# Nanobody changes at a bacterial histidinol-phosphatase surface

An arginine on a β-strand was the most distinctive residue of this site on bacterial histidinol-phosphatase, a positive charge among hydrophobic side chains and exposed loops. All structures and outcomes described here were computed predictions, and none was tested by experiment.

Target sequence: MINPKSDGHVHTRLCHHATGEMEEYVVAAIAKELEELIFLEHLECGIRYREATWLTEDDFAAYHCEGQRLQQVYGDRLRIGLGVEVGYNPRQAAEIIEFLQRYTWDRVGISFHYYEIDGHHYNVVSRRKANLDPLGKQGVERVISDYFATLLEAVEVLPGTVLCHLDAVLRHHPEVHFAGAHRRQITEIFQAMLEKGMALEVNTSGFSHRGEQYPAREILEEAIALGVPLVAGSDAHRPSEVGRHFERLP

Starting nanobody: QVQLQESGGGLVQPGGSLRLSCAASGLIVFIHYMGWFRQAPGKEREFVAMIRRGSGRTDYADSVKGRFTISRDNGKNTVYLQMDSLKPEDTAVYYCAAGQGEYSTLTSASLYKSWGQGTQVTVSS

Predicted complex (target, then binder):
């Protein structure tokens, strides 16, 4: 059963594309009567993109220091977890693992955000034409296939505990559609997750982006039928988004 | 690539105490929980105690509750099993084990993918 009192995926201003201090998210979670809040801040390694919207090493040090303070101050009112959302870069697997070794994590979320074309990276979840056009020229079906293949690799090689927003790839591209081959790749991912004891995130930001959670209902039903455990995440990028749409969780 | 090394076993009188240690090395970020199992001659390996590496939550077999305590060091790579009020039926080889995943129940040996070589505990007059 999914726990509707636990929001396991929020960001802060430390990722450079969200707002609010960590404490504001804690206060918002308490106001929403949540029992657990897990921060899941961006780690991206070796990404060549126009802007850096992830934490630096110094940012992670500050994150852990402030997070530990908040755990002490608010621990009797809210269980606070310190996690990481890993944007997998298959060229940097060893570097990612080395970084993850430096801290103890309450959650290691697995994502794939940046698709490489000719030495440059493009954000597969962006609505910008600067991302969508080059990705579309590679072929929508191919990008989706590569996305799921890369996620499978990440599940197999990284110490992930949760798979984040599974089907968010090209969510803003008008031609997005998952063929039968893509659905078979998703089944393989679920089987690998079961081998590793990973949970699937039901990401409620999808209600804001496309009118339903990530993953889509049919994919979610497959995960449930296979016995994949579920966790909730809002993907909040401002304190007011903590716990958003949790009344709609399955 | 996780390696586990037990120490602290030995011979002790009934009612005595021992403290086992297990040091983990290698890619420890892949360890989400650690525990102790034991195996007496001719018996199946049985769960004794476990601790979740992140949260520090623990669980114990009913046969050892109140007598055994699992704990970890501040560096988080070593777990301990404090065994008090030892009985002859606690005689066994004690194995340290480690696993990966977010399972709700961690008492099955099949969930632990890394194992130590074992350390003998003998409770005898």
């Amino acid at each position: 059963m999914i726990n509707p009192k636990s929001d396991g995926h929020v960001h802060t201003r430390l990722c450079h594309h969200a707002t609010g201090e960590m404490e504001e998210y804690v206060v918002a979670a308490i106001a929403k009567e949540l029992e657990e809040l897990i921060f899941l801040e961006h780690l991206e390694c070796g990404i060549r993109y126009r802007e850096a919207t992830w934490l630096t090493e110094d940012d992670f040090a500050a994150y852990h220091c402030e997070g530990q303070r908040l755990q002490q101050v608010y621990g009797d009112r809210l269980r606070i977890g310190l996690g990481v959302e890993v944007g997998y870069n298959p060229r940097q697997a060893a570097e990612i693992i080395e970084f993850l070794q430096r801290y103890t994590w309450d959650r290691v979320g697995i994502s794939f955000h940046y698709y490489e074309i000719d030495g440059h990276h493009y954000n597969v979840v962006s609505r910008r034409k600067a991302n969508l056009d080059p990705l579309g020229k590679q072929g929508v079906e191919r990008v989706i296939s590569d996305y799921f293949a890369t996620l499978l690799e990440a599940v197999e090689v990284l110490p992930g505990t949760v798979l984040c927003h599974l089907d968010a790839v090209l969510r803003h591209h008008p031609e997005v559609h998952f063929a039968g081959a893509h659905r078979r790749q998703i089944t393989e991912i679920f089987q690998a997750m079961l081998e590793k004891g990973m949970a699937l995130e039901v990401n409620t930001s999808g209600f804001s982006h496309r009118g339903e959670q990530y993953p889509a209902r049919e994919i979610l039903e497959e995960a449930i039928a296979l016995g994949v455990p579920l966790v909730a995440g809002s993907d909040a990028h401002r304190p007011s988004e903590v716990g958003r749409h949790f009344e709609r969780l399955p | 690539q996780v390696q586990l090394q037990e120490s602290g076993g030995g011979l002790v009188q009934p009612g005595g105490s021992l403290r086992l240690s297990c040091a983990a090395s290698g890619l420890i970020v892949f360890i989400h929980y650690m525990g102790w199992f034991r195996q007496a001659p001719g018996k199946e390996r049985e769960f004794v105690a476990m601790i979740r590496r992140g949260s520090g939550r623990t669980d114990y077999a009913d046969s050892v509750k109140g007598r055994f305590t699992i704990s970890r060091d501040n560096g988080k790579n070593t777990v301990y099993l404090q065994m008090d009020s030892l009985k002859p039926e606690d005689t066994a080889v004690y194995y340290c084990a480690a696993g990966q995943g977010e399972y709700s129940t961690l008492t099955s040996a099949s969930l632990y993918k890394s194992w130590g070589q074992g350390t003998q505990v003998t409770v005898s007059s």

Numbering runs sequentially along each chain, without an antibody scheme. Target residues are marked as such, and all others belong to the binder. The parent in each trial was the best design up to that point.

In the starting model, CDR1 hydrogen-bonded through its backbone to target Q101, while V29 and F30 covered a hydrophobic patch around target P159. In CDR3, E102 and Y103 lay against target T161 and G197.

## Trial 1: G26T, I28N, R53S

Carrying G26T, I28N and R53S, the binder formed a weaker predicted interaction than the parent. Positions 26 and 28 in CDR1 lost their backbone hydrogen bonds to target Q101, and position 53 in CDR2 lost a glancing contact with target T104. The whole binder sat differently, so no single change could be blamed, and none was kept.

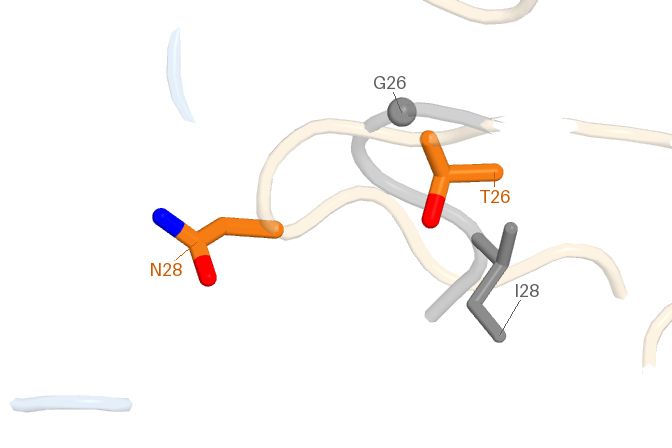
I28N and G26T, with the old binder laid onto the new pose, old side chains gray and new ones orange; target residues, blue in close-ups, were too distant to draw. In every panel, a dashed line is a polar contact in that particular model; a bond that most other predictions lack is treated as absent in the text.

## Trial 2: G54A, Y103R

With G54A and Y103R included, the binder was predicted to outbind the parent. The added methyl of A54 in CDR2 rested on target D106. R103 gave up the tyrosine's hydrogen bond to the backbone of target G197, only brushing that residue and target P229. G26 and V29 also lost their bonds to target Q101, but E102 gained a salt bridge with target R107, which may have outweighed these losses. Both changes were carried forward.

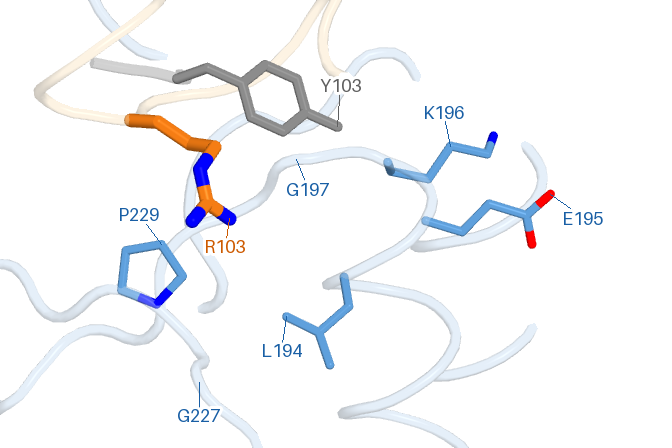
Y103R beside target K196, G197 and P229.

## Trial 3: L27S, G101R

L27S with G101R marked a large predicted regression from the parent. L27 had grazed target Q101, and G101 had lain near target T161, K196 and G197. The variant could not be placed reliably. An arginine may have been too bulky so close to the target's loops, though L27S could also have contributed. The parent stayed.

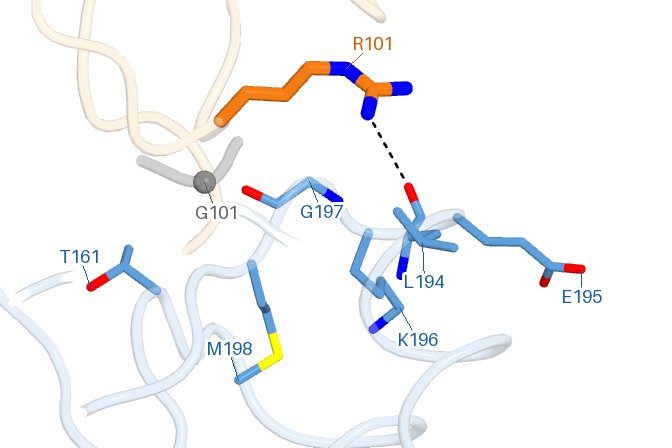
G101R with target T161, K196 and G197.

## Trial 4: R57S, G101A

Once R57S and G101A were introduced, the modelled interaction strengthened. A101 settled against target G197, which the glycine had only skimmed, suggesting room for a methyl group. Position 57 had no consistent contact before or after. Elsewhere, R53 and A54 gained contact with target T104, and A54 with target W105, while F30 left target I97 and E102 lost its hydrogen bond to target T161. Both changes joined the parent.

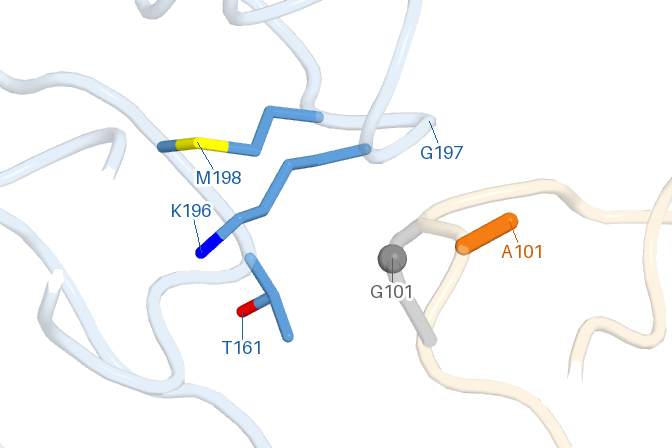
G101A with target T161, K196, G197 and M198.

## Trial 5: H32N, Y33F, Q100N

When H32N, Y33F and Q100N were introduced, predicted binding improved. Q100 in CDR3 had made only faint contacts, whereas N100, one methylene shorter, hydrogen-bonded to the backbone of target P159. Its amide was plausibly better positioned. In CDR1, N32 touched target T161 less than the histidine had, and position 33 remained out of contact. I28 gained a backbone bond to target Q101 and F30 closed onto target I97 and V157, although R53 eased away from target T104. All three changes were kept.

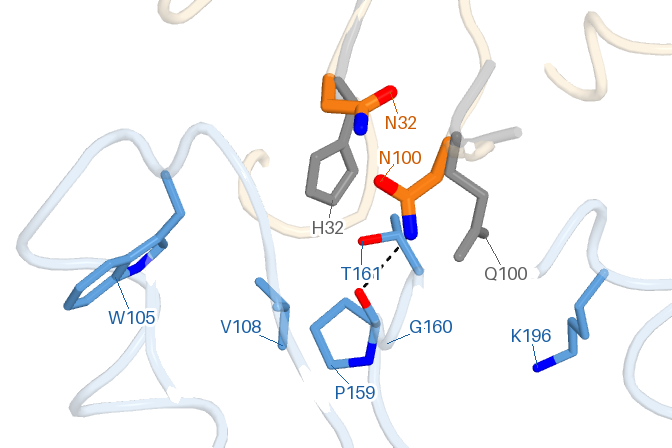
Q100N and H32N near target P159, G160 and T161.

## Trial 6: I28V, N100A

Carrying I28V and N100A, the binder was predicted to bind more weakly than the parent. V28 preserved the backbone bond to target Q101, but A100 had no amide to offer target P159, making it the likelier cause. E102 also lost contact with target V231, and R103 lost a hydrogen bond it had by then formed to the backbone of target M198. Neither change was retained.

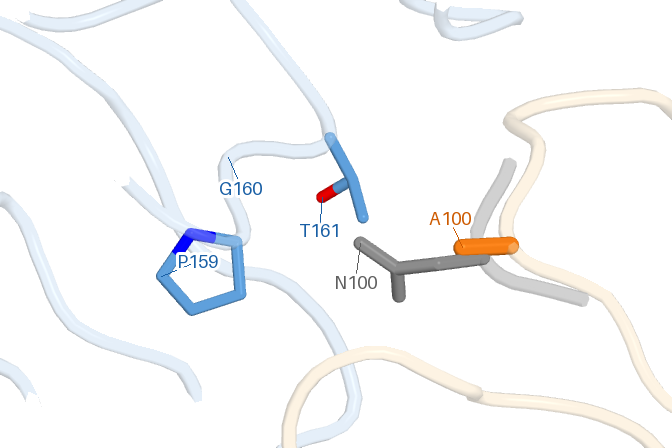
N100A beside target P159, G160 and T161.

## Trial 7: L27H, N100L

With L27H and N100L included, the binder was expected to underperform the parent. H27 stayed peripheral, like the leucine before it. The binder's L100 leaned on target P159 and T161 without the hydrogen bond, and E102 again left target V231. Hydrophobic contact seemed a poor substitute for the polar bond at position 100. The parent stood.

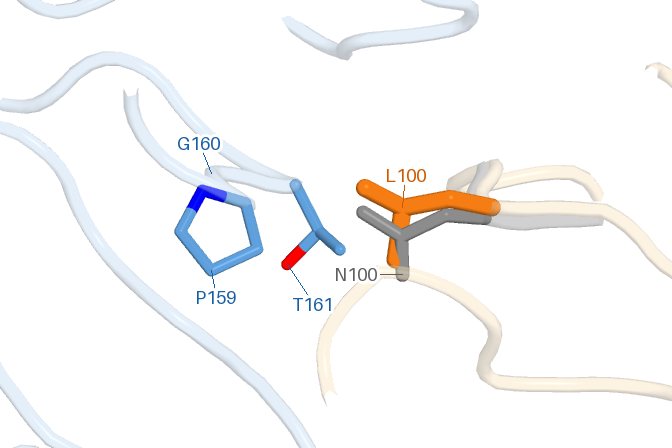
N100L beside target P159, G160 and T161.

## Trial 8: L27F, S55P, R103T

L27F, S55P and R103T together registered a steep computed regression. In the parent, R103 hydrogen-bonded to the backbones of target G197 and M198 and lay against target P229, while L27 and S55 made only marginal contacts. Threonine probably lacked that reach, and proline may have distorted CDR2, but there was no dependable model to show either. The changes were dropped.

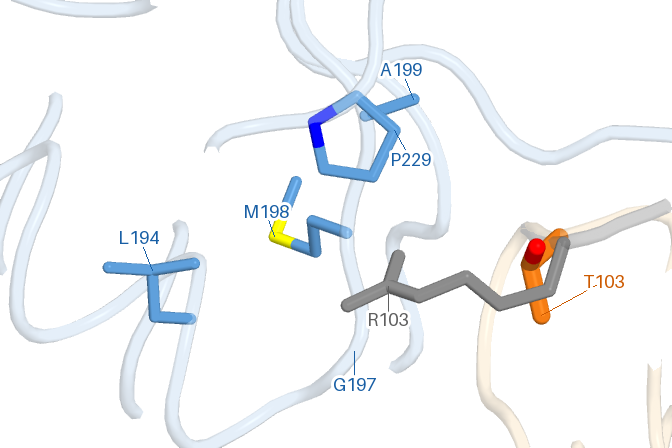
R103T laid onto the earlier design's pose, with target G197, M198 and P229.

## Trial 9: L27N, E102D, R103I

Once L27N, E102D and R103I were introduced, the predicted interaction weakened sharply. D102 kept the salt bridge to target R107 but lost the glutamate's contacts with target A199 and V231 and its backbone bond to target G197. I103 still met target P229 but lacked the arginine's hydrogen bonds. N27 remained marginal, and I28 lost its bond to target Q101. The salt bridge alone was apparently not enough, and the parent was retained.

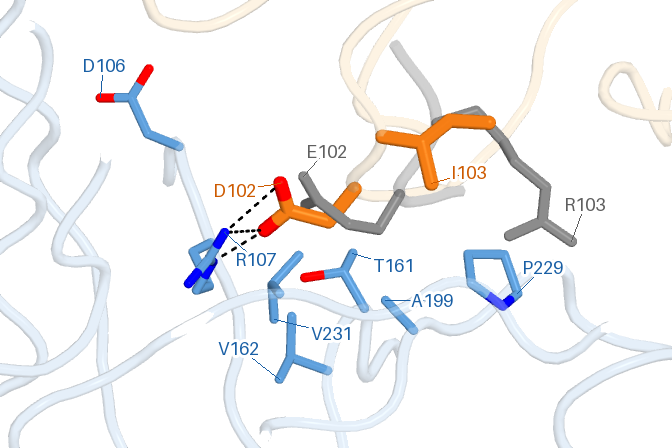
E102D and R103I among target R107, A199, P229 and V231.

## Trial 10: S55D, E102I

When S55D and E102I were introduced, predicted binding became much weaker. I102 kept the backbone bond to target G197 but lost the salt bridge and the contacts with target V162 and V231. R103 lost its bond to target M198. D55 gained a salt bridge with target R79 but placed a negative charge near target D106, which the serine had merely brushed. Either the lost salt bridge or this repulsion could have been costly, and neither change was kept.

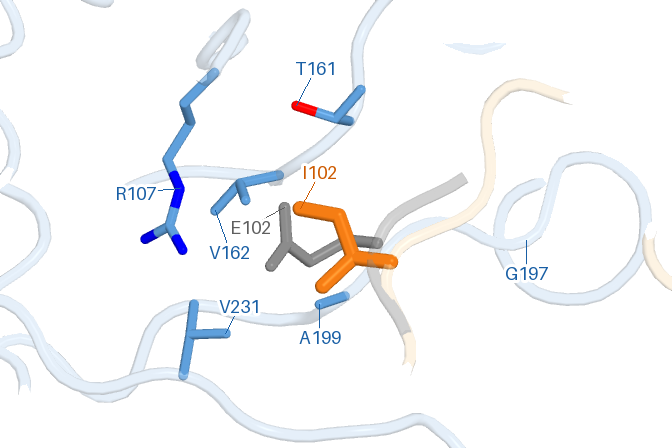
E102I among target R107, T161, V162, A199 and V231.

## Trial 11: V29Y, E102Y

Carrying V29Y and E102Y, the binder formed a far weaker modelled interaction than the parent. V29 had nestled against target L100, Q101 and P159, and E102 had paired with target R107. Tyrosine may have crowded either spot, besides removing the charge at 102, but the variant's placement was too uncertain to tell. It was discarded.

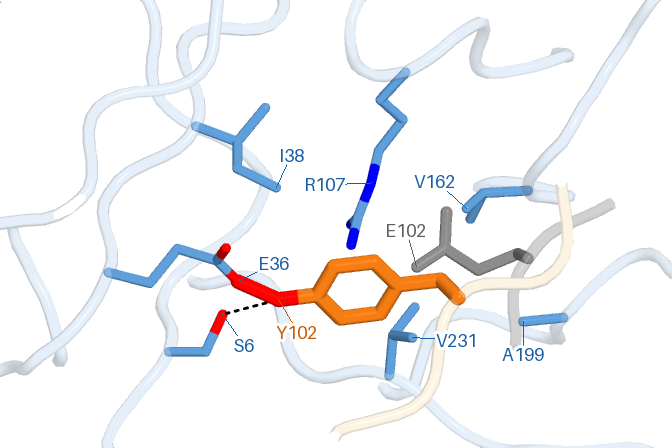
E102Y with target R107, V162, A199 and V231.

## Trial 12: F30V, R53K

With F30V and R53K included, the binder was predicted to fall far short of the parent. F30 had spanned target I97, V157, L158 and P159, whereas R53 had only grazed target T104. No trustworthy pose emerged, but losing the ring's hydrophobic coverage seemed the likelier cause. The parent stayed.

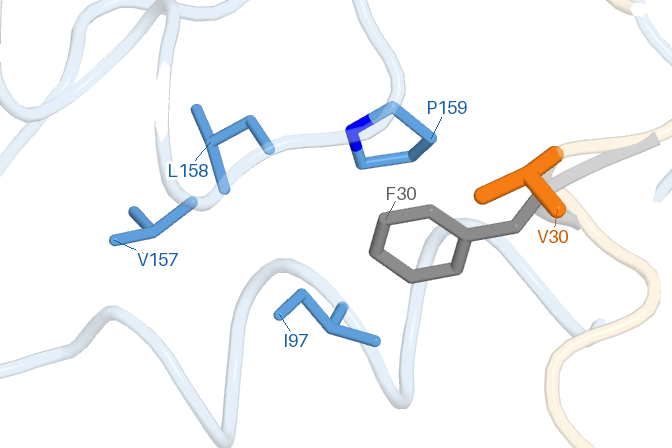
F30V with target I97, V157, L158 and P159.

## Trial 13: L27S, R103K

L27S with R103K amounted to a large predicted regression. K103 kept the positive charge and the contact with target P229, but not the hydrogen bonds to target G197 and M198. This suggested that arginine's several hydrogen-bond donors mattered more than its charge. S27 lost the leucine's slight contact, I28 lost its bond to target Q101, and E102 left target V231, while framework K76 gained contact with target T104. Both changes were rejected.

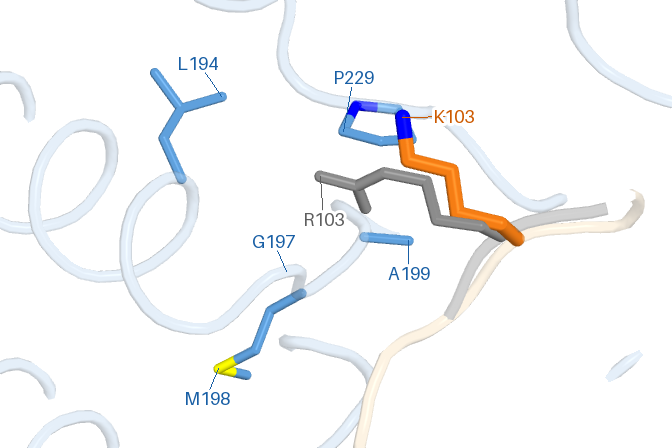
R103K beside target G197, M198 and P229.

## Trial 14: G26E, L27N, A54V

Once G26E, L27N and A54V were introduced, the computed interaction weakened greatly. G26 and L27 had skimmed target Q101, and A54 had fitted against target T104 and D106. Valine may have been too large there, or CDR1 may have needed glycine's flexibility. Without a reliable pose, the contacts could not settle this. The parent was unchanged.

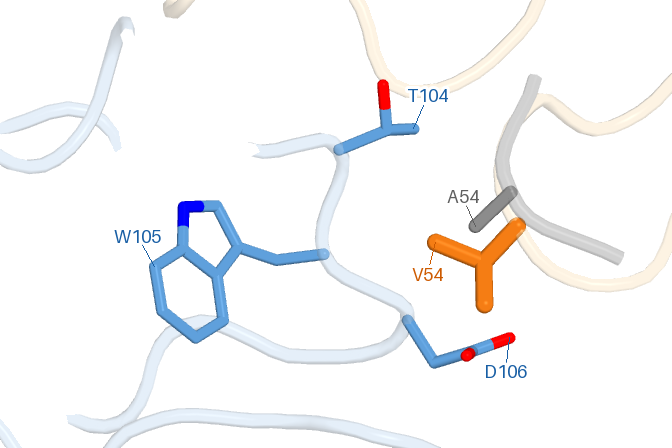
A54V laid onto the earlier design's pose, with target T104, W105 and D106.

## Trial 15: V29I, E102Q, K113L

When V29I, E102Q and K113L were introduced, predicted binding dropped steeply. Glutamine kept the glutamate's shape but lacked the charge that had paired with target R107, a plausible cause. Isoleucine also added bulk at the closely fitted position 29, while K113 had scarcely reached target E195. The variant could not be positioned with confidence and was set aside.

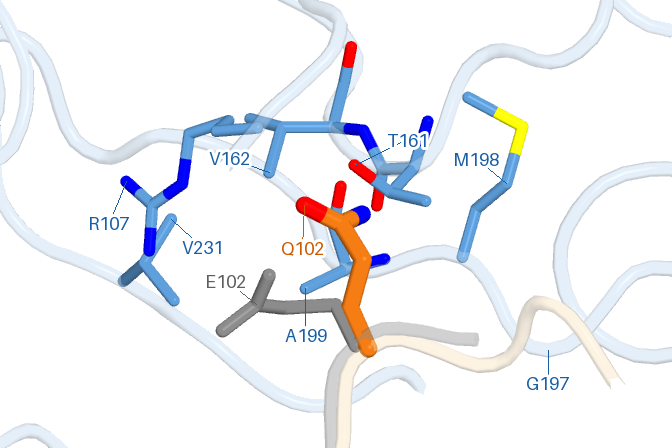
E102Q laid onto the earlier design's pose, with target R107, T161, V162 and V231.

## The design with H32N, Y33F, G54A, R57S, Q100N, G101A and Y103R

The best design came from trial 5 and included the changes from trials 2 and 4. It was predicted to be far better than the start, with a confidently modelled interface.

Final nanobody: QVQLQESGGGLVQPGGSLRLSCAASGLIVFINFMGWFRQAPGKEREFVAMIRRASGSTDYADSVKGRFTISRDNGKNTVYLQMDSLKPEDTAVYYCAAGNAERSTLTSASLYKSWGQGTQVTVSS

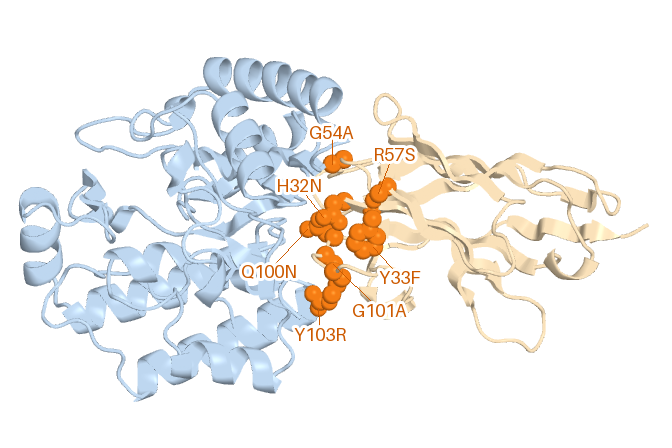
The final complex, with the target pale blue, the binder pale orange and side chains that differ from the start as orange spheres.

## What the predictions favored

No change was tested alone, so the preferences at each position are inferences.

In CDR3, the predictions favored glutamate at 102, with the charge to pair with target R107 and the length to reach target A199 and V231. Around it, they favored residues that engaged the target's loop backbone: asparagine at 100 for target P159, a small alanine at 101 for target G197, and arginine at 103 for target G197 and M198.

In CDR1, they favored a compact V29 and an aromatic F30 on the hydrophobic patch, with the backbone at 28 and 29 bonded to target Q101. In CDR2, alanine at 54 suited target T104 and D106.

They disfavored variants that shortened or neutralized E102, replaced N100 or R103, shrank F30, put an acid at 55, or added further bulk at 29, 54 or 101. Every variant that replaced L27 also fared worse, although its slight contacts did not explain why and the accompanying changes may have been responsible.